Redesigning a nanobody against an ankyrin repeat protein

The target was an ankyrin repeat domain-containing protein from Bacteroidota, possibly a single domain of it: MQPRPQKGPPLDKELVKEFVTIAHSDFDKVKAMLKETPDLLNACYSWTDWDWEDAIGAAGHMGSRDMAIYLLDQGARPTIHVAAMLGQIGVVRSFIDDLPQMKNALGPHKLSLMHHAKKGGSYSKAVVNYLLSAGIKA

The starting binder was a 117-residue nanobody, numbered here sequentially along its chain, as is the target: QVQLQESGGGLVQAGGSLRLSCAASGSISDIIMLGWYRQAPGKQRELVAVIIDDRTAYADSVKGRFTISRDNAKNTVYLQMDSLRPEDTAVYYCNAIDTRDDGGEYWGQGTQVTVSS

Folding the sequences together gives this model.
């Protein structure tokens, strides 16, 4: 009977910083780093006292559809912002229907929900139109 | 509101070098994210290079050839482009994410880079 693993130290902050950094541009490196260190998947880096970001957040505000889908398939935690970028209109509507304040919620770098929707291009056109009809500025 | 103005584009032969500059209307020292994008005819705008705080990241297509940097004293972002290829031909845009005004994303007007074979 094997004992429970001992609690190890937090992930190296520089490793997390690097992972979140390359999630803005380098899909192959994201895959390689996750293969080596799966615990990076939801690791979050605090750029400042108010600006925290994980890899899925970087993919979201950058409009990196294939990376966002990959991270979600690996179990990354979704957000309304990523859903907006991906064009997941049902998810976005459900958030706003039950939590109207979410239409003003900010993602990484204080980027708006509309910013994320626009980054989805043609895939998120319905989300852009929905947000406009809800009174959110373009 | 940050205004961004690119310069330094032009015609260059393959294998050559070019340095783009992006002058900002105000301080860039506290801007979290500064970057360069490009758009070739008939293609979507794509990321080239980004500075996030004190780190840089590059698109695979330009790694080892392009270098993004900034000079906070001059409020200027640079893109040094070496070993240029015809496929680097595009309009290059400077980009900033300035959180001082509630998460604004700002773009320059673009500068044309043409790499002849």
């Amino acid at each position: 009977m094997q004992p429970r693993p001992q609690k190890g130290p937090p992930l190296d902050k520089e490793l997390v910083k690097e992972f979140v950094t390359i999630a803005h541009s380098d899909f192959d490196k994201v895959k390689a780093m996750l293969k080596e260190t799966p615990d990076l998947l939801n690791a979050c880096y605090s750029w400042t006292d108010w600006d925290w970001e994980d890899a899925i957040g970087a993919a979201g505000h950058m409009g990196s559809r294939d990376m966002a889908i990959y991270l979600l398939d690996q179990g990354a935690r979704p957000t309304i912002h990523v859903a907006a970028m991906l064009g997941q209109i049902g998810v976005v509507r459900s958030f706003i229907d039950d939590l109207p304040q979410m239409k003003n919620a900010l993602g990484p770098h204080k980027l708006s929900l509309m910013h994320h929707a626009k980054k989805g291009g043609s895939y998120s056109k319905a989300v852009v139109n929905y947000l406009l009809s809800a009174g959110i500025k373009a | 509101q940050v205004q961004l103005q690119e310069s330094g584009g032009g015609l260059v032969q393959a294998g050559g070098s070019l340095r783009l500059s992006c002058a900002a209307s105000g301080s860039i020292s506290d801007i979290i994210m500064l970057g360069w994008y490009r758009q070739a005819p008939g293609k979507q705008r794509e990321l080239v290079a980004v500075i996030i705080d004190d780190r840089t990241a590059y698109a695979d297509s330009v790694k080892g050839r392009f270098t993004i940097s900034r000079d906070n004293a001059k409020n200027t972002v640079y893109l040094q482009m070496d070993s240029l290829r015809p496929e680097d031909t595009a309009v290059y845009y400077c980009n900033a994410i300035d959180t001082r005004d509630d998460g604004g994303e700002y773009w320059g007007q673009g500068t044309q880079v043409t790499v002849s074979s």

The site ran from the target's helical residues K17, T21 and H24, across W47 and W50, to the H109–L111 loop and the helix bearing H115 and K119. The binder's CDR2 covered the first part, CDR1 the middle and CDR3 the far end. All structures and binding outcomes here are predictions, with no affinity measurements behind them. Each step changed the binder and was compared with the parent, the best design up to that point.

The first step was R55A in CDR2. R55 formed salt bridges with the target's E14 and E18, but also lay against the like-charged K17. The change was predicted to improve binding, and the variant became the parent. A55 packed on the target's T21 and W47, while binder D53 lost touch with W47. A snug methyl group and relief from repulsion probably outweighed the salt bridges, which are often worth little when exposed to water.

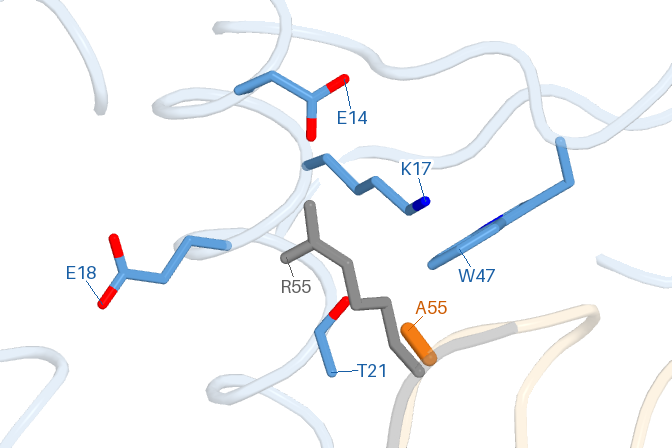
R55A near target E14, K17, E18, T21 and W47, with the old side chain gray, the new one orange and target residues blue. Dashes in these pictures mark polar contacts in a single prediction; the text counts only contacts that most of the models share.

A55V next enlarged that side chain between target T21 and W47. The variant was a much poorer predicted binder and was dropped. V55 kept only W47, the pose shifted, and binder M33 left the target's H61 and M62. There seemed to be too little room for a branched side chain.

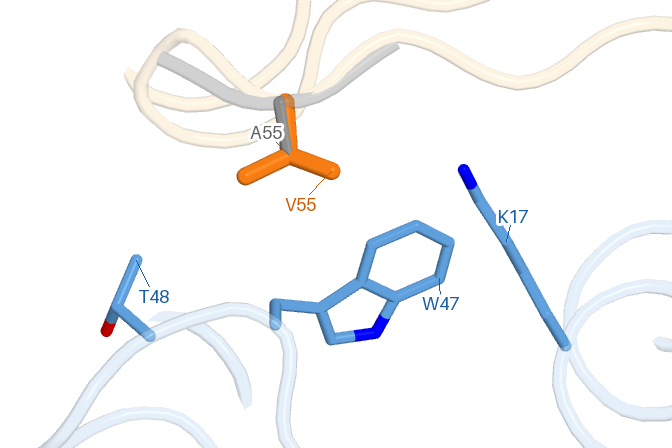
A55V with target K17, W47 and T48, the old binder laid onto the new pose.

I32L/A57P/I97Y altered all three CDRs, at residues touching target H109, T21 and L111, respectively. The predicted effect was strongly negative, so the parent stayed. No reliable binding pose emerged. Proline may have strained the backbone or tyrosine crowded the interface, but the causes could not be separated.

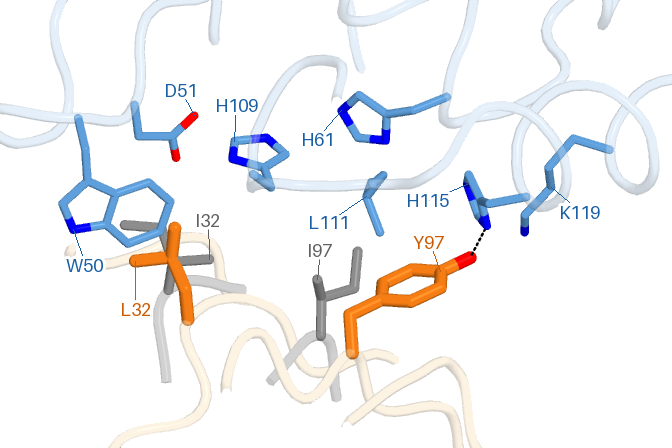
I97Y and I32L with target residues including W50, H109 and L111.

In CDR3, T99L/E105D replaced a threonine lying against target W50, H109 and K110, and a glutamate that touched H115 and paired with K119. The pair was predicted to impair binding severely and was discarded. L99 touched K110 and L111, while the shorter D105 kept the salt bridge but lost H115. The binder shifted, breaking even the distant salt bridge from its D54 to target K17. Either change could have been responsible.

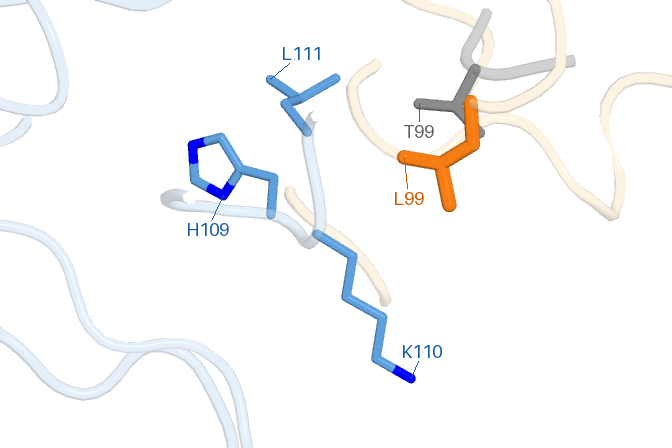
T99L with target H109, K110 and L111, the old binder laid onto the new pose.

G104A added a methyl group to a CDR3 residue with no steady target contact. Predicted binding was essentially unchanged, and glycine was retained. Alanine made no steady contact either, which probably explains why it mattered so little.

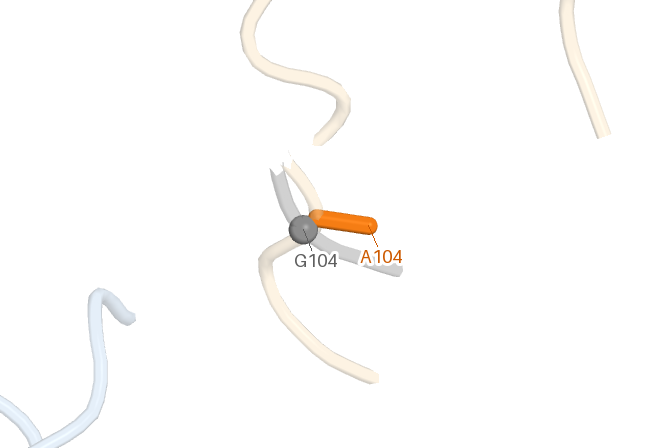
G104A, with no target residue close enough to be drawn.

I52R put a charge in CDR2 where isoleucine rested on target T21, H24 and W47. This gave a far poorer predicted binder, which was set aside. R52 kept W47 and gained a salt bridge to target D51 and a hydrogen bond to H109, but lost T21 and H24. The polar bonds apparently could not repay the loss of close nonpolar packing.

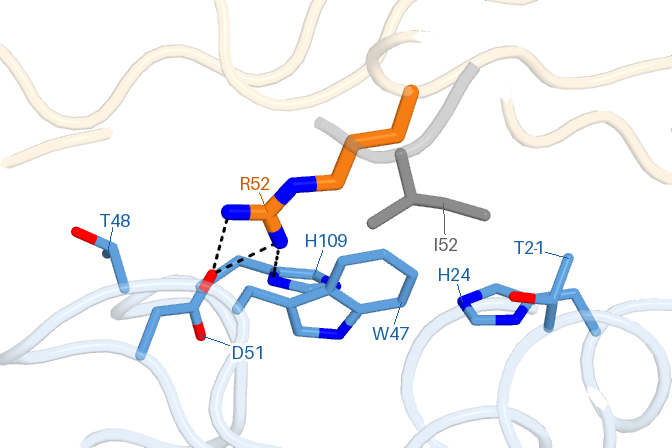
I52R among target T21, H24, W47, D51 and H109.

The next step was M33Q/I97L/T99P. In CDR1, M33 packed against target H24, H61 and M62; in CDR3, I97 touched L111, and T99 touched W50, H109 and K110. The predicted effect was positive, and all three changes were carried forward. Q33 hydrogen-bonded to H24 and H109, L97 kept L111, and P99 kept W50 and K110. Binder I32 gained W47 and W50, and D53 regained W47. Glutamine's amide plausibly suited the histidines, and proline may have stiffened CDR3, but no change was tested alone.

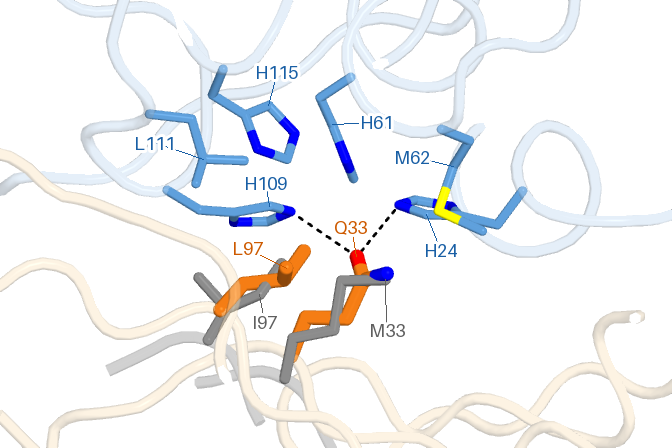
M33Q and I97L with target H24, H61, M62, H109, L111 and H115.

G104A was tried again in this parent, where the glycine just grazed target L111. Again the predicted effect was neutral, and the change was not kept. Alanine came only into the same marginal contact.

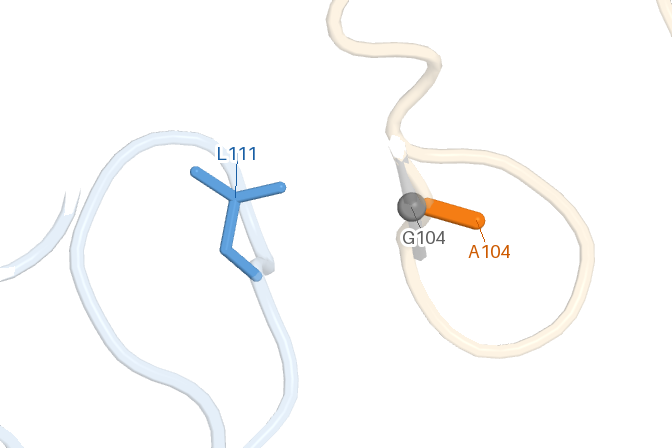
G104A beside target L111.

A57M lengthened a CDR2 side chain that touched only target T21. Predicted binding stayed about level, leaving the parent in place. M57 also reached I22, H24 and S25, and the backbone of binder G103 gained hydrogen bonds to target S112. However, the binder's framework residue L47 left S25 and M62, and its Q33 no longer packed on H109. Gains and losses may have cancelled.

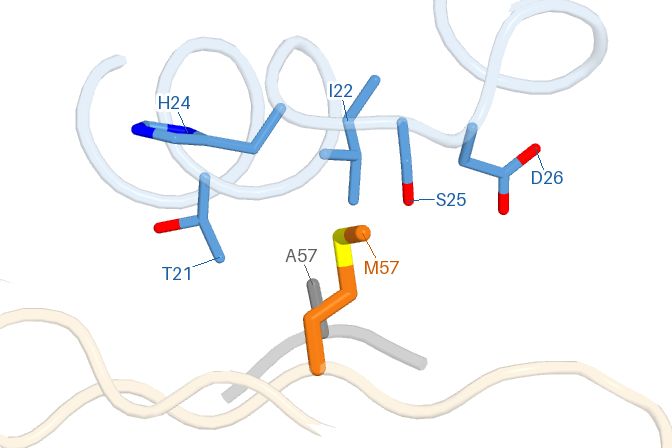
A57M with target T21, I22, H24, S25 and D26.

A57L/R100E replaced the same alanine on target T21, along with a CDR3 arginine that had no steady contact. The variant was a better predicted binder and became the parent. L57 reached the same residues as methionine had, with the same gains and losses elsewhere, and E100 made no steady contact. The contacts therefore did not explain the advantage. Leucine's lower flexibility or a longer-range effect of the charge reversal might have contributed.

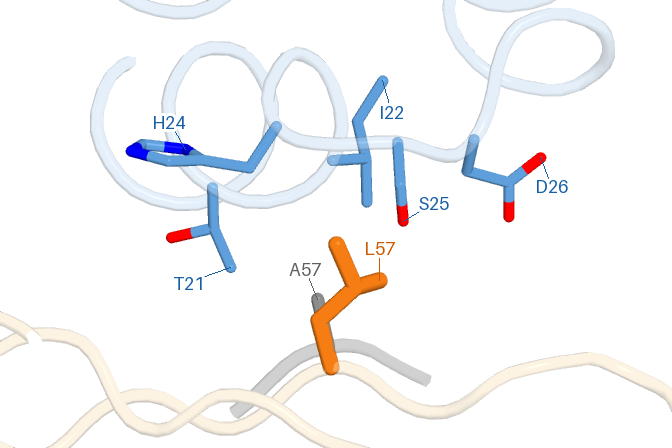
A57L with target T21, I22, H24, S25 and D26.

A55L returned to the alanine packed on target T21 and W47. Binding was predicted to be greatly impaired, and the change was rejected. L55 touched K17 and T21 but not W47, and nearby binder L57 lost H24 and S25. Like valine, leucine seemed too bulky for the space alanine filled.

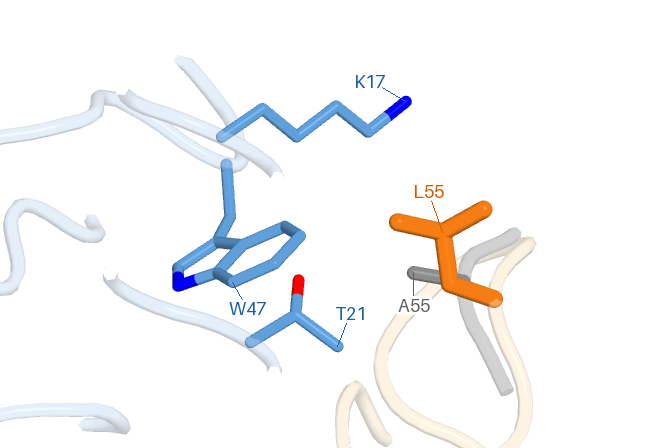
A55L with target K17, T21 and W47.

I32L was then tested alone, at a CDR1 residue contacting target W47, W50 and H109. It made a poorer predicted binder, so isoleucine stayed. Leucine kept the tryptophans but traded H109 for T48. Because the two side chains are isomers, the difference probably lay in where they branch.

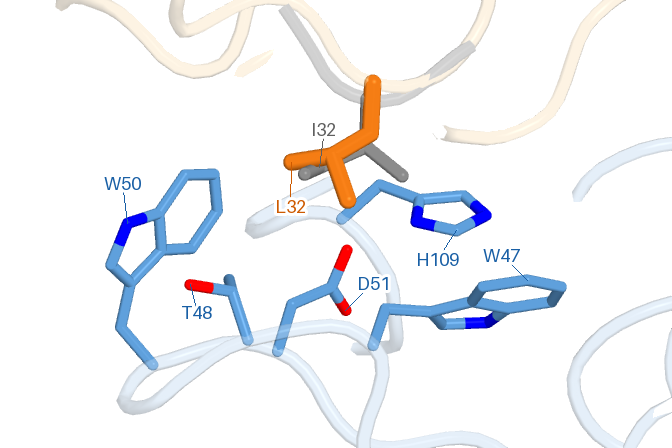
I32L among target W47, T48, W50 and H109.

G104E introduced an acid where glycine brushed target L111 and H115. It made no appreciable difference to predicted binding and was not adopted. E104 hydrogen-bonded to S112 and packed on H115, but these gains may have been offset by the cost of ordering a flexible, well-hydrated side chain.

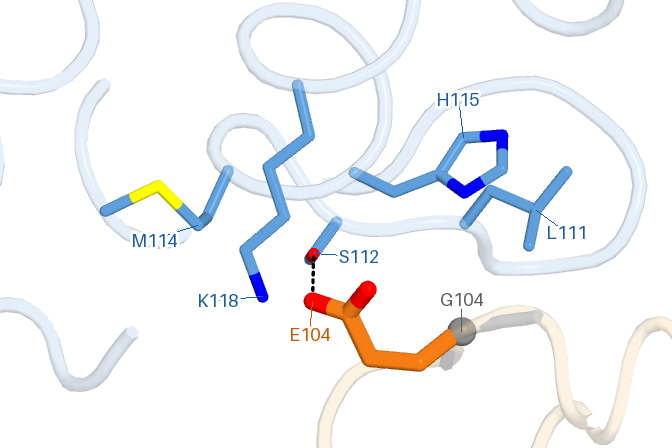
G104E with target residues including L111, S112 and H115.

Q33A/A55L/L97I changed the glutamine bonded to target H24 and H109, the alanine on T21 and W47, and the leucine on L111. The predicted effect was heavily negative, and the parent stood. The variant could not be placed on the target with confidence. A55L had already been damaging alone, and removing the glutamine's hydrogen bonds may have compounded that.

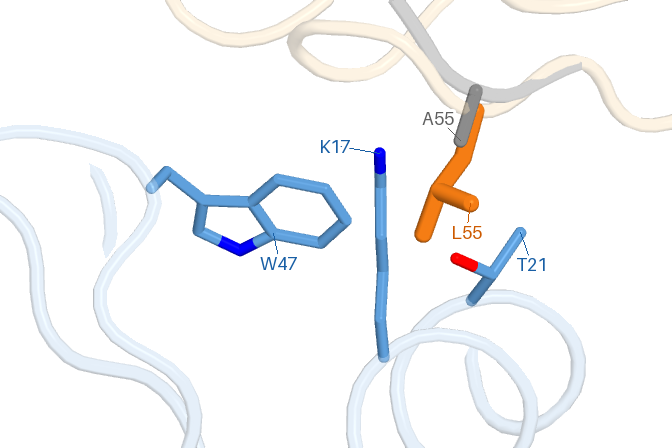
A55L with target K17, T21 and W47, the variant laid onto the earlier design's pose.

L97I/D102N/G104S lay wholly in CDR3. L97 packed on target L111, while D102 lightly touched L106, K110 and S112, and G104 skimmed L111 and H115. Together the changes were predicted to impair binding, and none was kept. I97 added H109 to its contacts, but binder I32 lost that histidine and G103 lost a hydrogen bond to S112. N102 and S104 remained peripheral. The loop may have settled less well, though no single change could be blamed.

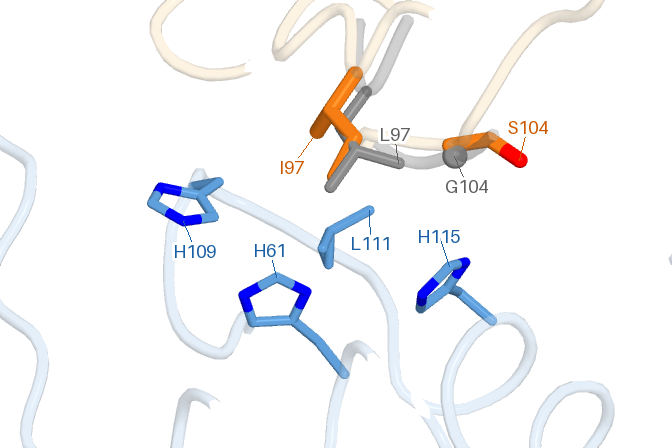
L97I and G104S with target H61, H109, L111 and H115.

A55V/G104L enlarged both the alanine on target T21 and W47 and the glycine near L111 and H115. The result was a much poorer predicted binder, and it was discarded. V55 retained alanine's partners, L104 barely met the target, and the backbone of binder D102 gained a hydrogen bond to S112, but binder L57 lost S25. Valine was the likelier cause, given its earlier effect alone.

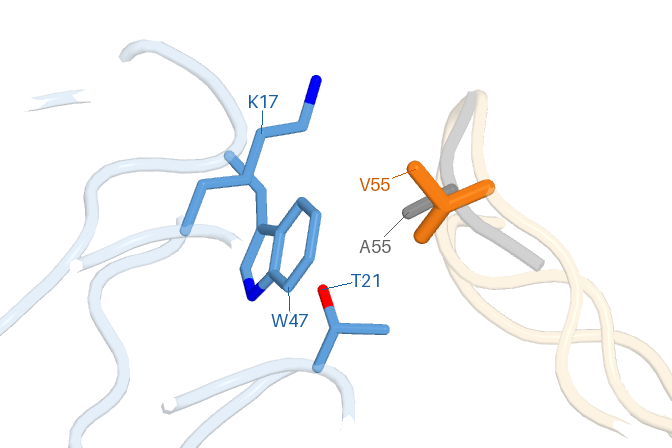
A55V with target K17, T21 and W47.

The best design overall carried M33Q/R55A/A57L/I97L/T99P/R100E. It had a confidently modelled interface and was a far better predicted binder than the start.

Its sequence was: QVQLQESGGGLVQAGGSLRLSCAASGSISDIIQLGWYRQAPGKQRELVAVIIDDATLYADSVKGRFTISRDNAKNTVYLQMDSLRPEDTAVYYCNALDPEDDGGEYWGQGTQVTVSS

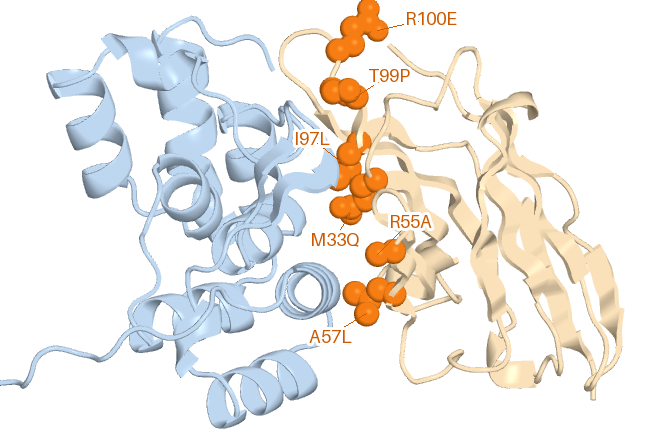
The final complex, with the target pale blue, the binder pale orange and side chains that differ from the start as orange spheres.

Against this target, the predictions favored a closely fitted nonpolar center: binder I52 on target T21, H24 and W47, A55 on T21 and W47, and I32 on W47, W50 and H109. These positions had the clearest evidence, from single changes. Favored only in combination were an amide at binder position 33 to bond with target H24 and H109, leucine at 57 along T21–S25, leucine at 97 on L111, proline at 99 on W50 and K110, and glutamate at 100, which had no steady contact. At the edges of the model, binder D54 and E105 paired with target K17 and K119, and the backbone of binder G103 bonded to K110 and S112.

The predictions argued against valine, leucine or arginine at binder position 55, arginine at 52 and leucine at 32, while alanine or glutamate at 104 brought no benefit. Throughout, side chains that fitted the available space were favored more reliably than those that merely added contacts.